The site on this bacterial DUF72 domain-containing protein poses a mixed chemical problem. Much of the surface is nonpolar, built from alanine, proline, tyrosine and valine, and it rewards side chains that shed water. Around that greasy patch lie lysines and an aspartate, which call for matching charges, and stretches of backbone that can hydrogen-bond. A binder, here a nanobody, has to satisfy all three at once. Neither the structures nor the outcomes below were measured: both are computed, and every verdict on binding is a prediction resting on a modelled score for the interface.

Target sequence: MIHVGTSGYNYPEWKGRFYPEKIAAKAMLPYYAGVFDTVEINYTFYRMPTPALVEGWAGQVPEGFTFTLKAPKRITHDRRLQDVSDPLRAFCAAGATLGNRLGCVLVQLNPNFKCDAPRLQAFIDELPPALRVAFEFRHPSWWTDEIYTMLQARNLALCLADSPERHTPLVRTADYGYLRLRDEGYTEDDIAKWASYVTDRQGAWRDTFVYFKHEDEGKGPEFASLFKARLGQPTPNAER

Starting nanobody sequence: EVQLVESGGGLVQAGGSLRLSCVASGIILRNHAIAWYRQPPGNERDWVATIVMDIIIYADSVKGRFTVSRDNAKNTLYLQMNSLEPEDTATYYCWDKRNQIWGQGTLVTVSS

This is the structural model for those sequences.
Amino acid sequence: MIHVGTSGYNYPEWKGRFYPEKIAAKAMLPYYAGVFDTVEINYTFYRMPTPALVEGWAGQVPEGFTFTLKAPKRITHDRRLQDVSDPLRAFCAAGATLGNRLGCVLVQLNPNFKCDAPRLQAFIDELPPALRVAFEFRHPSWWTDEIYTMLQARNLALCLADSPERHTPLVRTADYGYLRLRDEGYTEDDIAKWASYVTDRQGAWRDTFVYFKHEDEGKGPEFASLFKARLGQPTPNAER
Amino acid sequence: EVQLVESGGGLVQAGGSLRLSCVASGIILRNHAIAWYRQPPGNERDWVATIVMDIIIYADSVKGRFTVSRDNAKNTLYLQMNSLEPEDTATYYCWDKRNQIWGQGTLVTVSS
């Protein structure tokens, strides 16, 4: 399954663009879930979710809709994965209330957080065994065979991030894929190439999560819709 | 294959009522953001209403006169149009925002 959506959903700037001009804030999640089948929730980066909040989200979406939750800033940025057992337990407990609606967890590391393989291993050892986690490394020191092997051993995804400034190496570490496509200037050809890339890997990736960047002009939902439209098209040439 | 088929259009006198239907195949209507649009002769398409799950959002121009409903068992969306005026004359379309698919439209003509 290829799950396509955006980073976040509840942006007032999308009124009159993605959303109808008169949409109420409380209707945004149901409306969004009527167009896309997944969302990357970034609220959880800033605020630890409660089970009640997460269950409230689940009650607003159809069956088959999945949530990705971004790990809290306290875990990834403030404590840099160290001494995080209590906040990690609380976060995972809240996420667990989603049941099969939990698609993945995004662990985004601070850009200045240099590779520390023993620390990463200790963090991985505290994860629930069946939890799908994608790691977004923003310091190049993490992009090594040692780290890829560590992720592979636990079926954990390398988050493939693409932006004008940064390109994660295209390395598969799990039986699911996770992409963050963050260029505001993607052309239709760029979107088609990414759609072909993901489609070609459906034999190895049982599920793939693809999230487009938040921005004020509604380009994220536009790119996500274009990406979805390309998934239904044959690739007449073997060009990449 | 996703298809939307509108029906129920026709000629009606001002002040009258008409009920349009949109029958869907290839999707579960409840799970999609589905909209009614209308295109008056020689004009752009105007948004009328959107339904998704149990939420309905109306354009100000039709509030209180038009009602959207859905029969999930028949996978059919309805637009009940009351107190029709000549300005409501248009081709009415249903639109699946998720798949970006339009129906063929059904013509409503309101005579004075």
């Amino acid at each position: 399954m290829i799950h396509v959506g955006t980073s976040g959903y509840n942006y007032p700037e999308w009124k009159g663009r993605f959303y109808p001009e008169k949409i109420a804030a409380k209707a945004m999640l149901p409306y969004y879930a009527g167009v896309f089948d997944t969302v990357e929730i970034n609220y959880t980066f800033y605020r630890m979710p409660t089970p009640a909040l997460v269950e409230g989200w689940a009650g607003q979406v159809p069956e088959g809709f999945t949530f990705t939750l971004k790990a809290p800033k306290r875990i990834t940025h403030d404590r840099r994965l160290q001494d995080v057992s209590d906040p990690l337990r609380a976060f995972c407990a809240a996420g667990a209330t989603l049941g099969n609606r939990l698609g993945c967890v995004l662990v985004q590391l601070n850009p200045n957080f240099k590779c520390d393989a023993p620390r990463l291993q200790a963090f991985i050892d505290e994860l629930p065994p069946a939890l799908r986690v994608a790691f977004e490394f923003r310091h190049p020191s993490w992009w090594t065979d040692e780290i890829y092997t560590m992720l592979q051993a636990r079926n954990l995804a390398l988050c493939l991030a693409d932006s004008p400034e940064r390109h994660t190496p295209l390395v598969r570490t799990a039986d699911y894929g996770y992409l963050r496509l963050r260029d505001e200037g993607y052309t239709e050809d760029d979107i088609a190439k990414w759609a072909s890339y993901v489609t070609d890997r459906q034999g190895a990736w049982r599920d793939t999560f693809v999230y487009f960047k938040h921005e004020d002009e509604g380009k994220g939902p536009e790119f996500a819709s274009l990406f979805k439209a390309r998934l239904g098209q044959p690739t007449p040439n073997a060009e990449r | 294959e996703v298809q939307l088929v509108e029906s129920g259009g026709g000629l009606v006198q001002a002040g009258g009522s008409l009920r349009l239907s949109c029958v869907a195949s290839g999707i579960i209507l409840r799970n999609h953001a589905i909209a009614w649009y209308r295109q008056p002769p020689g004009n752009e398409r105007d948004w009328v209403a959107t339904i998704v799950m149990d939420i309905i959002i109306y354009a100000d121009s039709v509030k209180g006169r038009f009602t959207v409903s859905r029969d999930n068992a028949k996978n059919t969306l309805y637009l009940q149009m009351n107190s029709l005026e000549p300005e409501d004359t248009a081709t009415y379309y249903c639109w699946d925002k998720r798949n970006q698919i339009w129906g063929q439209g059904t013509l409503v003509t309101v005579s004075s």

Residues are numbered sequentially along each chain, not by an antibody scheme. In the starting model, the binder's CDR1 placed Asn31 on the target's Pro62 and Ala33 against Gly34, where the two backbones also hydrogen-bonded. CDR2 supplied the greasy contacts: Thr50 on Tyr31, Val52 on Pro30 and Tyr31, Ile55 on Ala27 and Pro30, and Ile57 on Pro20 and Ile23. Framework residue Trp47 covered Pro20, and Asp60 formed a salt bridge with Lys22. In CDR3, the Lys97 side chain hydrogen-bonded to the backbone of Phe18, and the Arg98 side chain to the backbone of Ala33 and Gly34. This was the first working design.

## Mutant 1: N31V, I55F, I57V, R98P

These four substitutions touched all three CDRs of the starting design. The mutant ranked far lower, and the model could no longer place it confidently on the target. Asn31 had rested on Pro62, Ile55 on Ala27 and Pro30, and Ile57 on Pro20 and Ile23, while Arg98 had bonded to the target's backbone and lain along Gly34 and Val35. Proline at 98 has no charged, hydrogen-bonding side chain to take over that role, which may have contributed, though four changes made together cannot be separated. The working design stayed as it was.

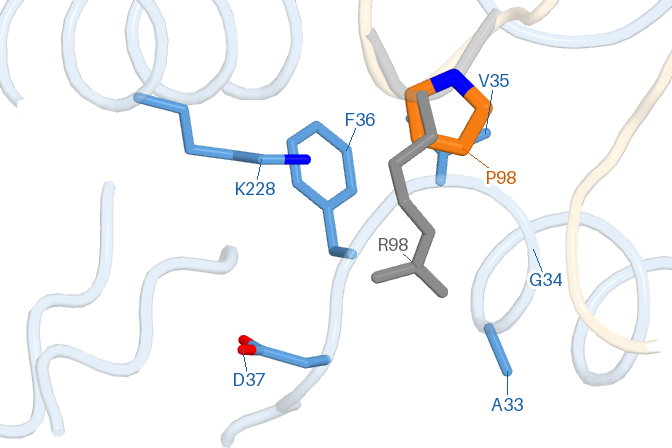
Close-up of R98P laid onto the earlier design's pose, with the old side chain in gray, the new one in orange and target residues including Gly34, Val35, Asp37 and Lys228 in blue. Each close-up shows one of several predicted models, with close polar atoms joined by dashes; only those that persist from model to model count as bonds in the text.

## Mutant 2: A33N, M53Y

Here a small CDR1 residue and a CDR2 residue at the edge of the contact both became larger. Predicted binding was greatly reduced, with no reliable placement. Ala33 had sat against the target's Gly34, whereas Met53 had only grazed Val61 and Pro62. Asparagine is bulkier and more polar than alanine, so the likelier problem was crowding beside Gly34, but the tyrosine cannot be cleared. The starting design was kept.

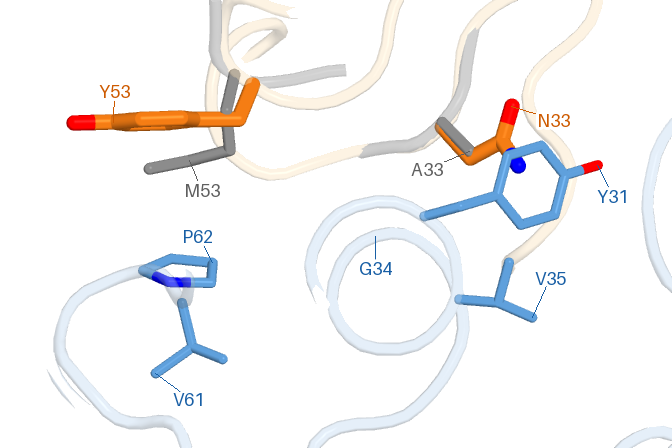
Close-up of A33N and M53Y laid onto the earlier design's pose, near target residues Tyr31, Gly34, Val61 and Pro62.

## Mutant 3: T50Q, I55H

Both substitutions fell in CDR2 and brought in more polar side chains. They were computed to be strongly unfavorable as a pair, and the modelled complex lost its definition. Thr50 had contacted Tyr31, and Ile55 had covered Ala27 and Pro30. Histidine is a poor match for that nonpolar pair, which probably mattered, although T50Q came with it. The working design did not change.

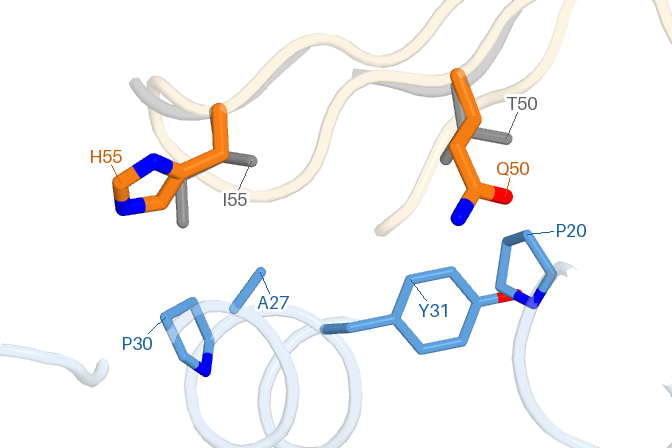
Close-up of T50Q and I55H laid onto the earlier design's pose, near target residues Pro20, Ala27, Pro30 and Tyr31.

## Mutant 4: H32F, I55L, K97V, R98N

This mutant spanned CDR1, CDR2 and two neighboring positions in CDR3. Its predicted affinity was far lower, again without a trustworthy pose. His32 had made only slight contact with Gly34, and leucine at 55 was a mild swap. The CDR3 changes removed more: Lys97 had bonded to the backbone of Phe18 and lain on Phe18, Tyr31 and Val35, while Arg98 had reached the backbone of Ala33 and Gly34. Asparagine is shorter than arginine and uncharged, a plausible but unisolated cause. The starting design carried on.

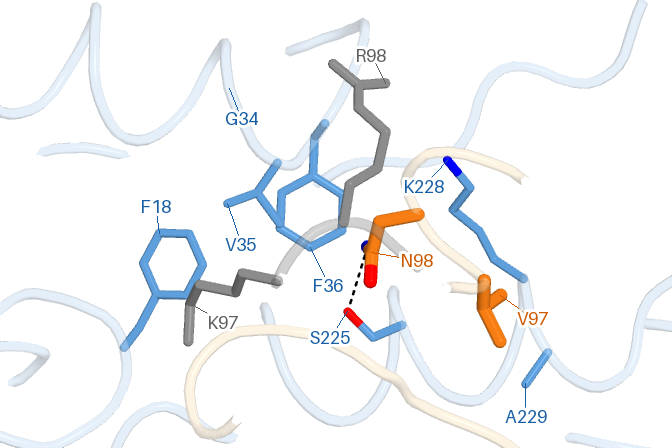
Close-up of K97V and R98N, near target residues Phe18, Gly34, Val35 and Lys228.

## Mutant 5: N31Y, A33Y, T50L, V52Q

Two tyrosines entered CDR1, while CDR2 received a leucine and a glutamine. The combination was predicted to destabilize the complex severely, and its position on the target became uncertain. Asn31 had touched Pro62, Ala33 had sat on Gly34, and Thr50 and Val52 had both met Tyr31, with Val52 also on Pro30. A tyrosine is much larger than the alanine it replaced, so crowding at 33 is a reasonable suspicion. Nothing was carried forward.

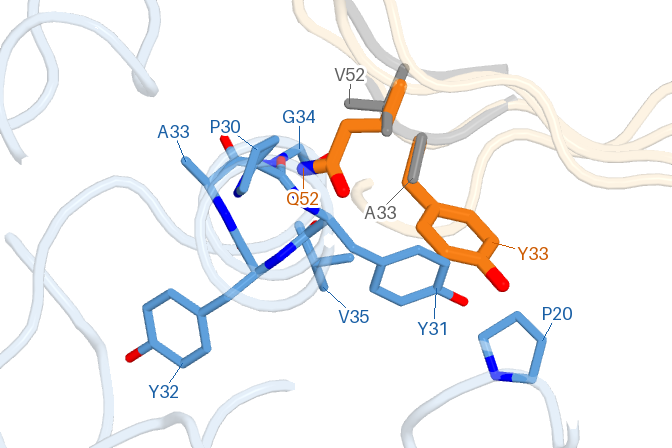
Close-up of A33Y and V52Q laid onto the earlier design's pose, near target residues Pro30, Tyr31, Gly34 and Val35.

## Mutant 6: V52T, I55L

This was a gentler pair, both in CDR2 and both close in size to the originals. Even so, the mutant ranked far below the working design, and its pose could not be trusted. Val52 had covered Pro30 and Tyr31, and Ile55 had covered Ala27 and Pro30. Threonine puts a polar hydroxyl where valine had been wholly nonpolar, which may have cost something, but so large a drop is not fully explained by the contacts. The starting design remained in place.

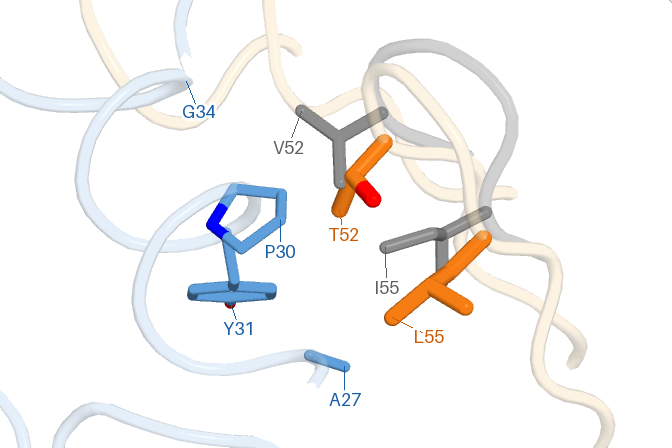
Close-up of V52T and I55L laid onto the earlier design's pose, near target residues Ala27, Pro30, Tyr31 and Gly34.

## Mutant 7: M53G, I55V

Two CDR2 side chains were trimmed, one completely. Predicted binding fell sharply, and no dependable pose emerged. Met53 had done little more than brush Val61 and Pro62, but Ile55 had rested on Ala27 and Pro30. Valine is smaller than isoleucine and offers less nonpolar surface, so thinner coverage of that patch is one possible reason, with the loss of Met53 as another. The working design was still the starting one.

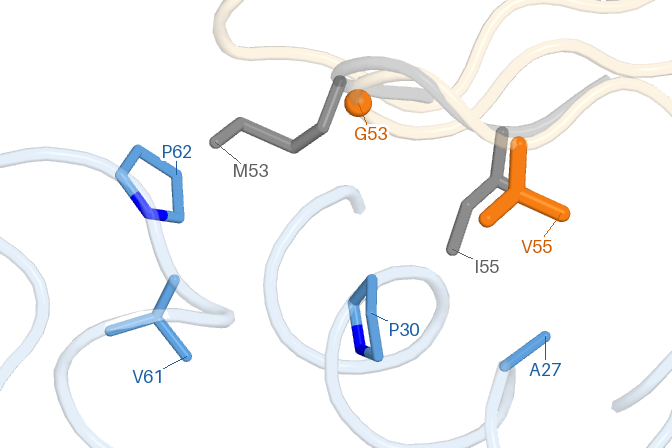
Close-up of M53G and I55V laid onto the earlier design's pose, near target residues Ala27, Pro30, Val61 and Pro62.

## Mutant 8: I28S, M53L, K97P, N99D

One substitution fell in CDR1, one in CDR2 and two in CDR3. Together they were predicted to stabilize the complex, and this mutant became the new working design. Positions 28 and 99 had no steady target contact before or after. Leu53 grazed Gln60 instead of Val61 and Pro62. Pro97 kept only Val35, giving up Phe18 and Tyr31, while Arg98 lost its packing on Gly34. Elsewhere, Ala33 gained Tyr31, Trp47 gained Lys22 and Thr50 gained Pro20. Removing a lysine's charge from beside nonpolar Val35 may have helped, but no single change can take the credit.

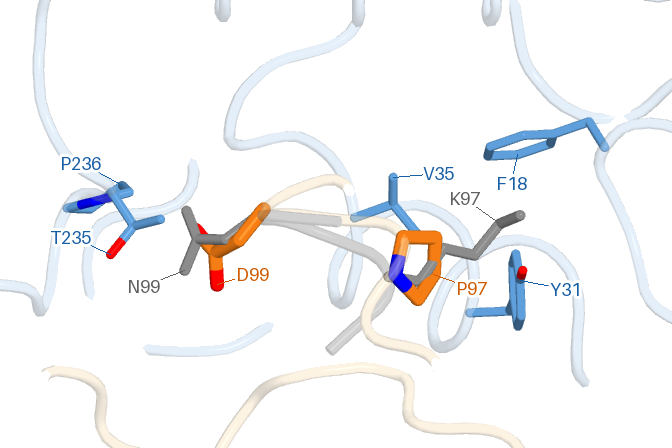
Close-up of K97P and N99D, near target residues Phe18, Tyr31, Val35 and Pro236.

## Mutant 9: I27Y, S28Q, A33I, R98Q

Built on the new working design, this mutant changed three CDR1 positions and Arg98. It was computed to be highly unfavorable, and confidence in the pose was lost. Positions 27 and 28 had no steady contact to lose. Ala33, however, lay on Tyr31 and Gly34, and Arg98 now formed a salt bridge with the target's Asp37 as well as its backbone bonds. Glutamine is neutral and cannot keep that salt bridge, a likely contributor alongside the bulkier isoleucine. The working design held.

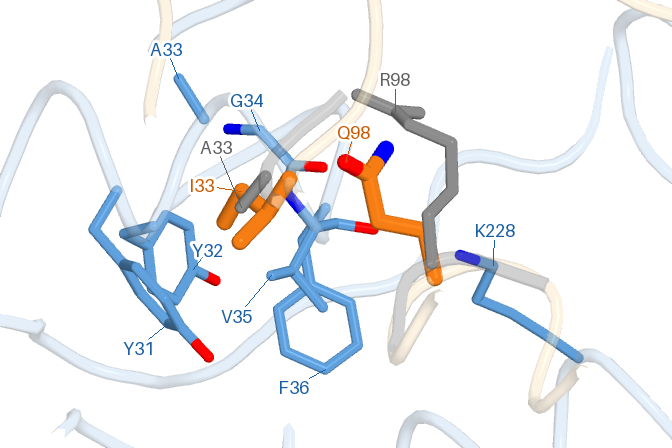
Close-up of A33I and R98Q laid onto the earlier design's pose, near target residues Tyr31, Gly34, Val35 and Lys228.

## Mutant 10: S28I, N31D, L53M, D99N

Three of these substitutions restored starting residues, at 28, 53 and 99, while N31D was new. The mutant ranked lower, though the model still placed it. Asp31 no longer sat firmly on Pro62, making only light contact with Ala33, Gly34 and Pro62. Met53 brushed Gln60 much as Leu53 had, and positions 28 and 99 still touched nothing steadily. A negative charge suits a nonpolar proline poorly, which may account for part of the decline. The working design was retained.

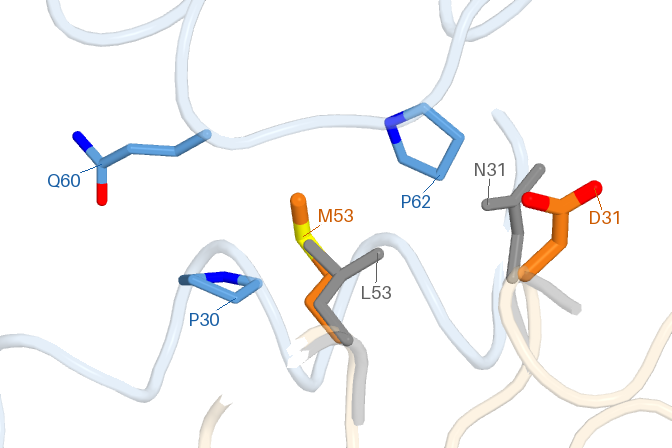
Close-up of N31D and L53M, near target residues Pro30, Gln60 and Pro62.

## Mutant 11: S28N, V52A, R98K, D99E

Each CDR was altered, with charge preserved at 98 and 99. Predicted binding was essentially unchanged, so the working design was not replaced. Lys98 kept the salt bridge with Asp37 and lay on Gly34 and Val35, but the hydrogen bonds listed for Arg98 were gone. The smaller Ala52 held Tyr31 and lost Pro30. Leu53 gained Gln60 and Val61, whereas Thr50 lost Pro20 and Gln100 lost Ser225. Keeping a positive charge opposite Asp37 probably helped the mutant hold level.

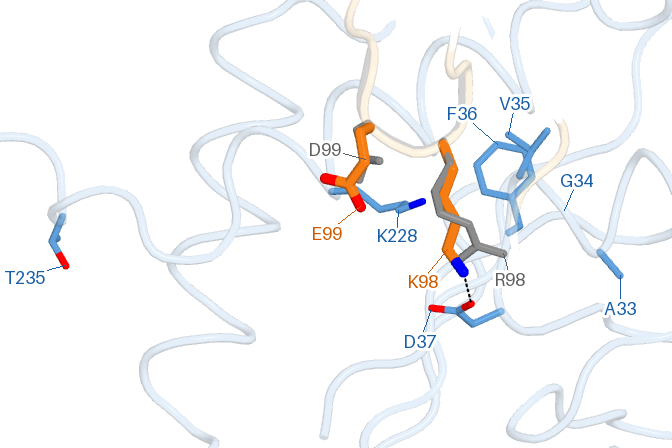
Close-up of R98K and D99E, near target residues Gly34, Val35, Asp37 and Lys228.

## Mutant 12: G26S, R98Q

One substitution sat in CDR1 away from the target, the other at the charged CDR3 position. Predicted affinity was far lower, and the complex was no longer confidently modelled. Gly26 had no steady contact, whereas Arg98 bonded to the backbone of Ala33 and Gly34 and paired with Asp37. The loss of positive charge is therefore the likelier cause, though G26S could have disturbed the loop. The working design stood.

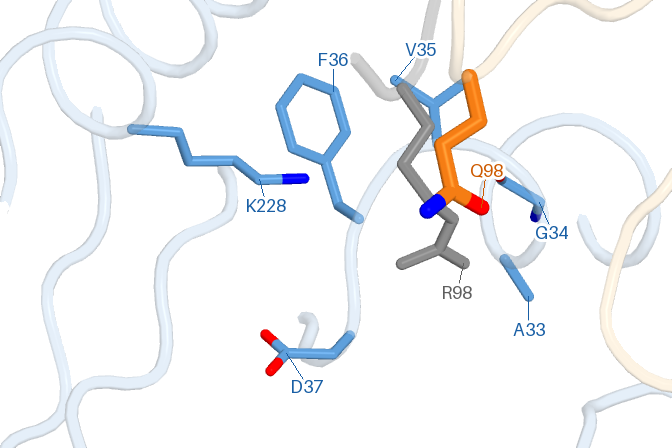
Close-up of R98Q, near target residues Ala33, Gly34, Val35, Asp37 and Lys228.

## Mutant 13: I57Y, D99N

A CDR2 isoleucine became an aromatic residue, and Asp99 again became asparagine. The mutant dropped far down the ranking, with no firm pose. Ile57 had lain on Lys22 and Ile23, while Asp99 had touched nothing steadily. D99N had also been part of a mutant that kept its pose, so suspicion falls on tyrosine, whose larger ring may not fit where isoleucine did. The working design was unaltered.

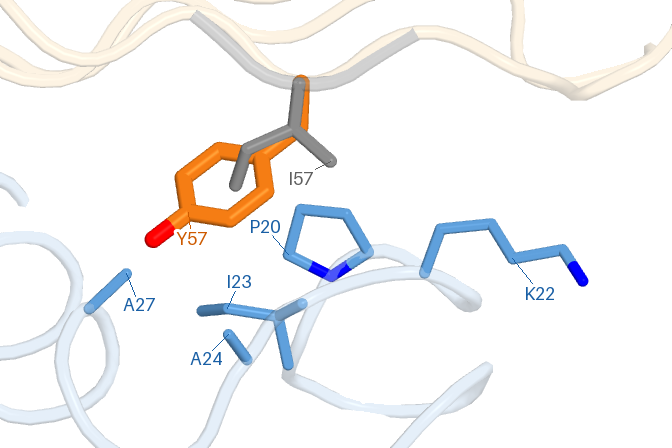
Close-up of I57Y laid onto the earlier design's pose, near target residues Pro20, Lys22, Ile23 and Ala27.

## Mutant 14: I34L, D54G

These substitutions, in CDR1 and CDR2, fell at positions without steady target contact. Predicted binding was improved, and the mutant became the working design. Neither new residue touched the target, but neighboring Leu53 now rested on Pro30. Any benefit was presumably indirect. The contacts do not show how it arose or which substitution mattered.

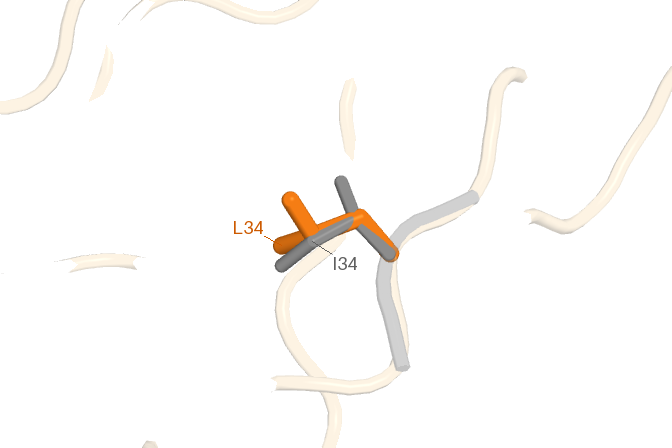
Close-up of I34L, with no target residue close enough to be drawn.

## Mutant 15: N31P, L53I, Y58M, R98S

The last mutant changed one CDR1 residue, two in CDR2 and Arg98. It was predicted to destabilize the complex greatly, and its placement was lost. Asn31 had held Pro62, Leu53 had covered Pro30, and Tyr58 had lightly touched Lys22. Arg98 had paired with Asp37, lain on Val35 and used its own backbone to bond with Lys228. Serine is short and neutral, so it could not preserve the salt bridge, a probable but unisolated reason. The working design survived.

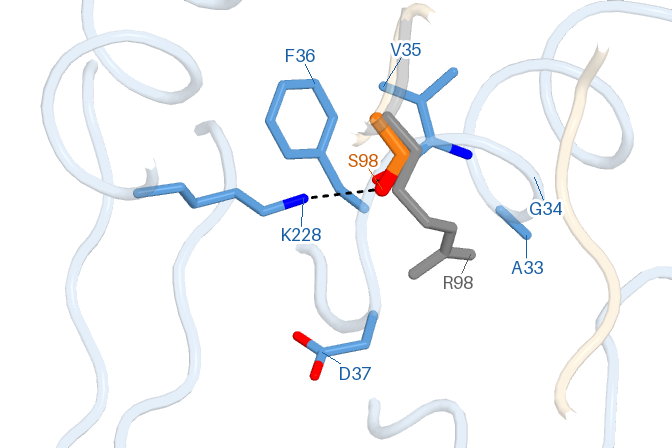
Close-up of R98S, near target residues Gly34, Val35, Asp37 and Lys228.

## What this target wants from a binder

The best design overall was mutant 14, which combined I28S, I34L, M53L, D54G, K97P and N99D and ranked far higher than the start.

Final nanobody sequence: EVQLVESGGGLVQAGGSLRLSCVASGISLRNHALAWYRQPPGNERDWVATIVLGIIIYADSVKGRFTVSRDNAKNTLYLQMNSLEPEDTATYYCWDPRDQIWGQGTLVTVSS

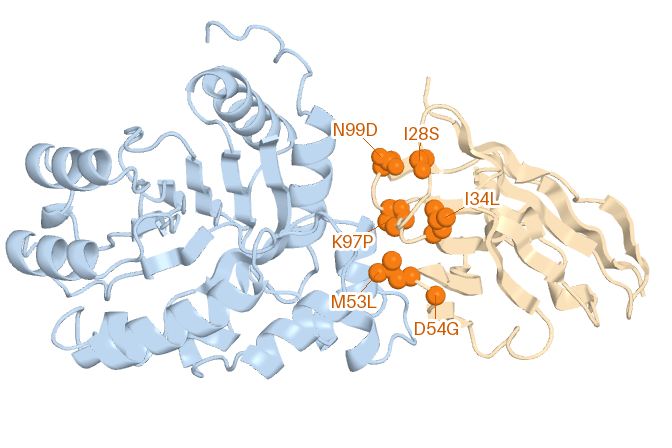
The whole final complex, with the target in pale blue, the binder in pale orange and the side chains that differ from the start as orange spheres.

The predictions favored a long, positively charged side chain at 98, facing Asp37. Every mutant with a neutral residue there fell far, while lysine held level, always alongside other changes. Position 33 appeared to want something as small as alanine against Gly34, since asparagine, tyrosine and isoleucine all featured in large losses.

In CDR2, the predictions favored keeping isoleucine at 55, over Ala27 and Pro30, and at 57, beside Ile23. Every mutant altering either ranked far lower, though none changed it alone. Position 52 called for a nonpolar residue: alanine was tolerated, while threonine and glutamine appeared only in failing sets. Leucine at 53 belonged to both improvements. Asn31 on Pro62 was best left alone, as each mutant that replaced it lost ground.

Proline at 97 came with a gain, but its own effect was never isolated. Trp47 and Asp60, which met Pro20 and Lys22, were never tested. What the predictions warn against most is neutralizing 98, crowding 33, or placing polar groups over the greasy patch.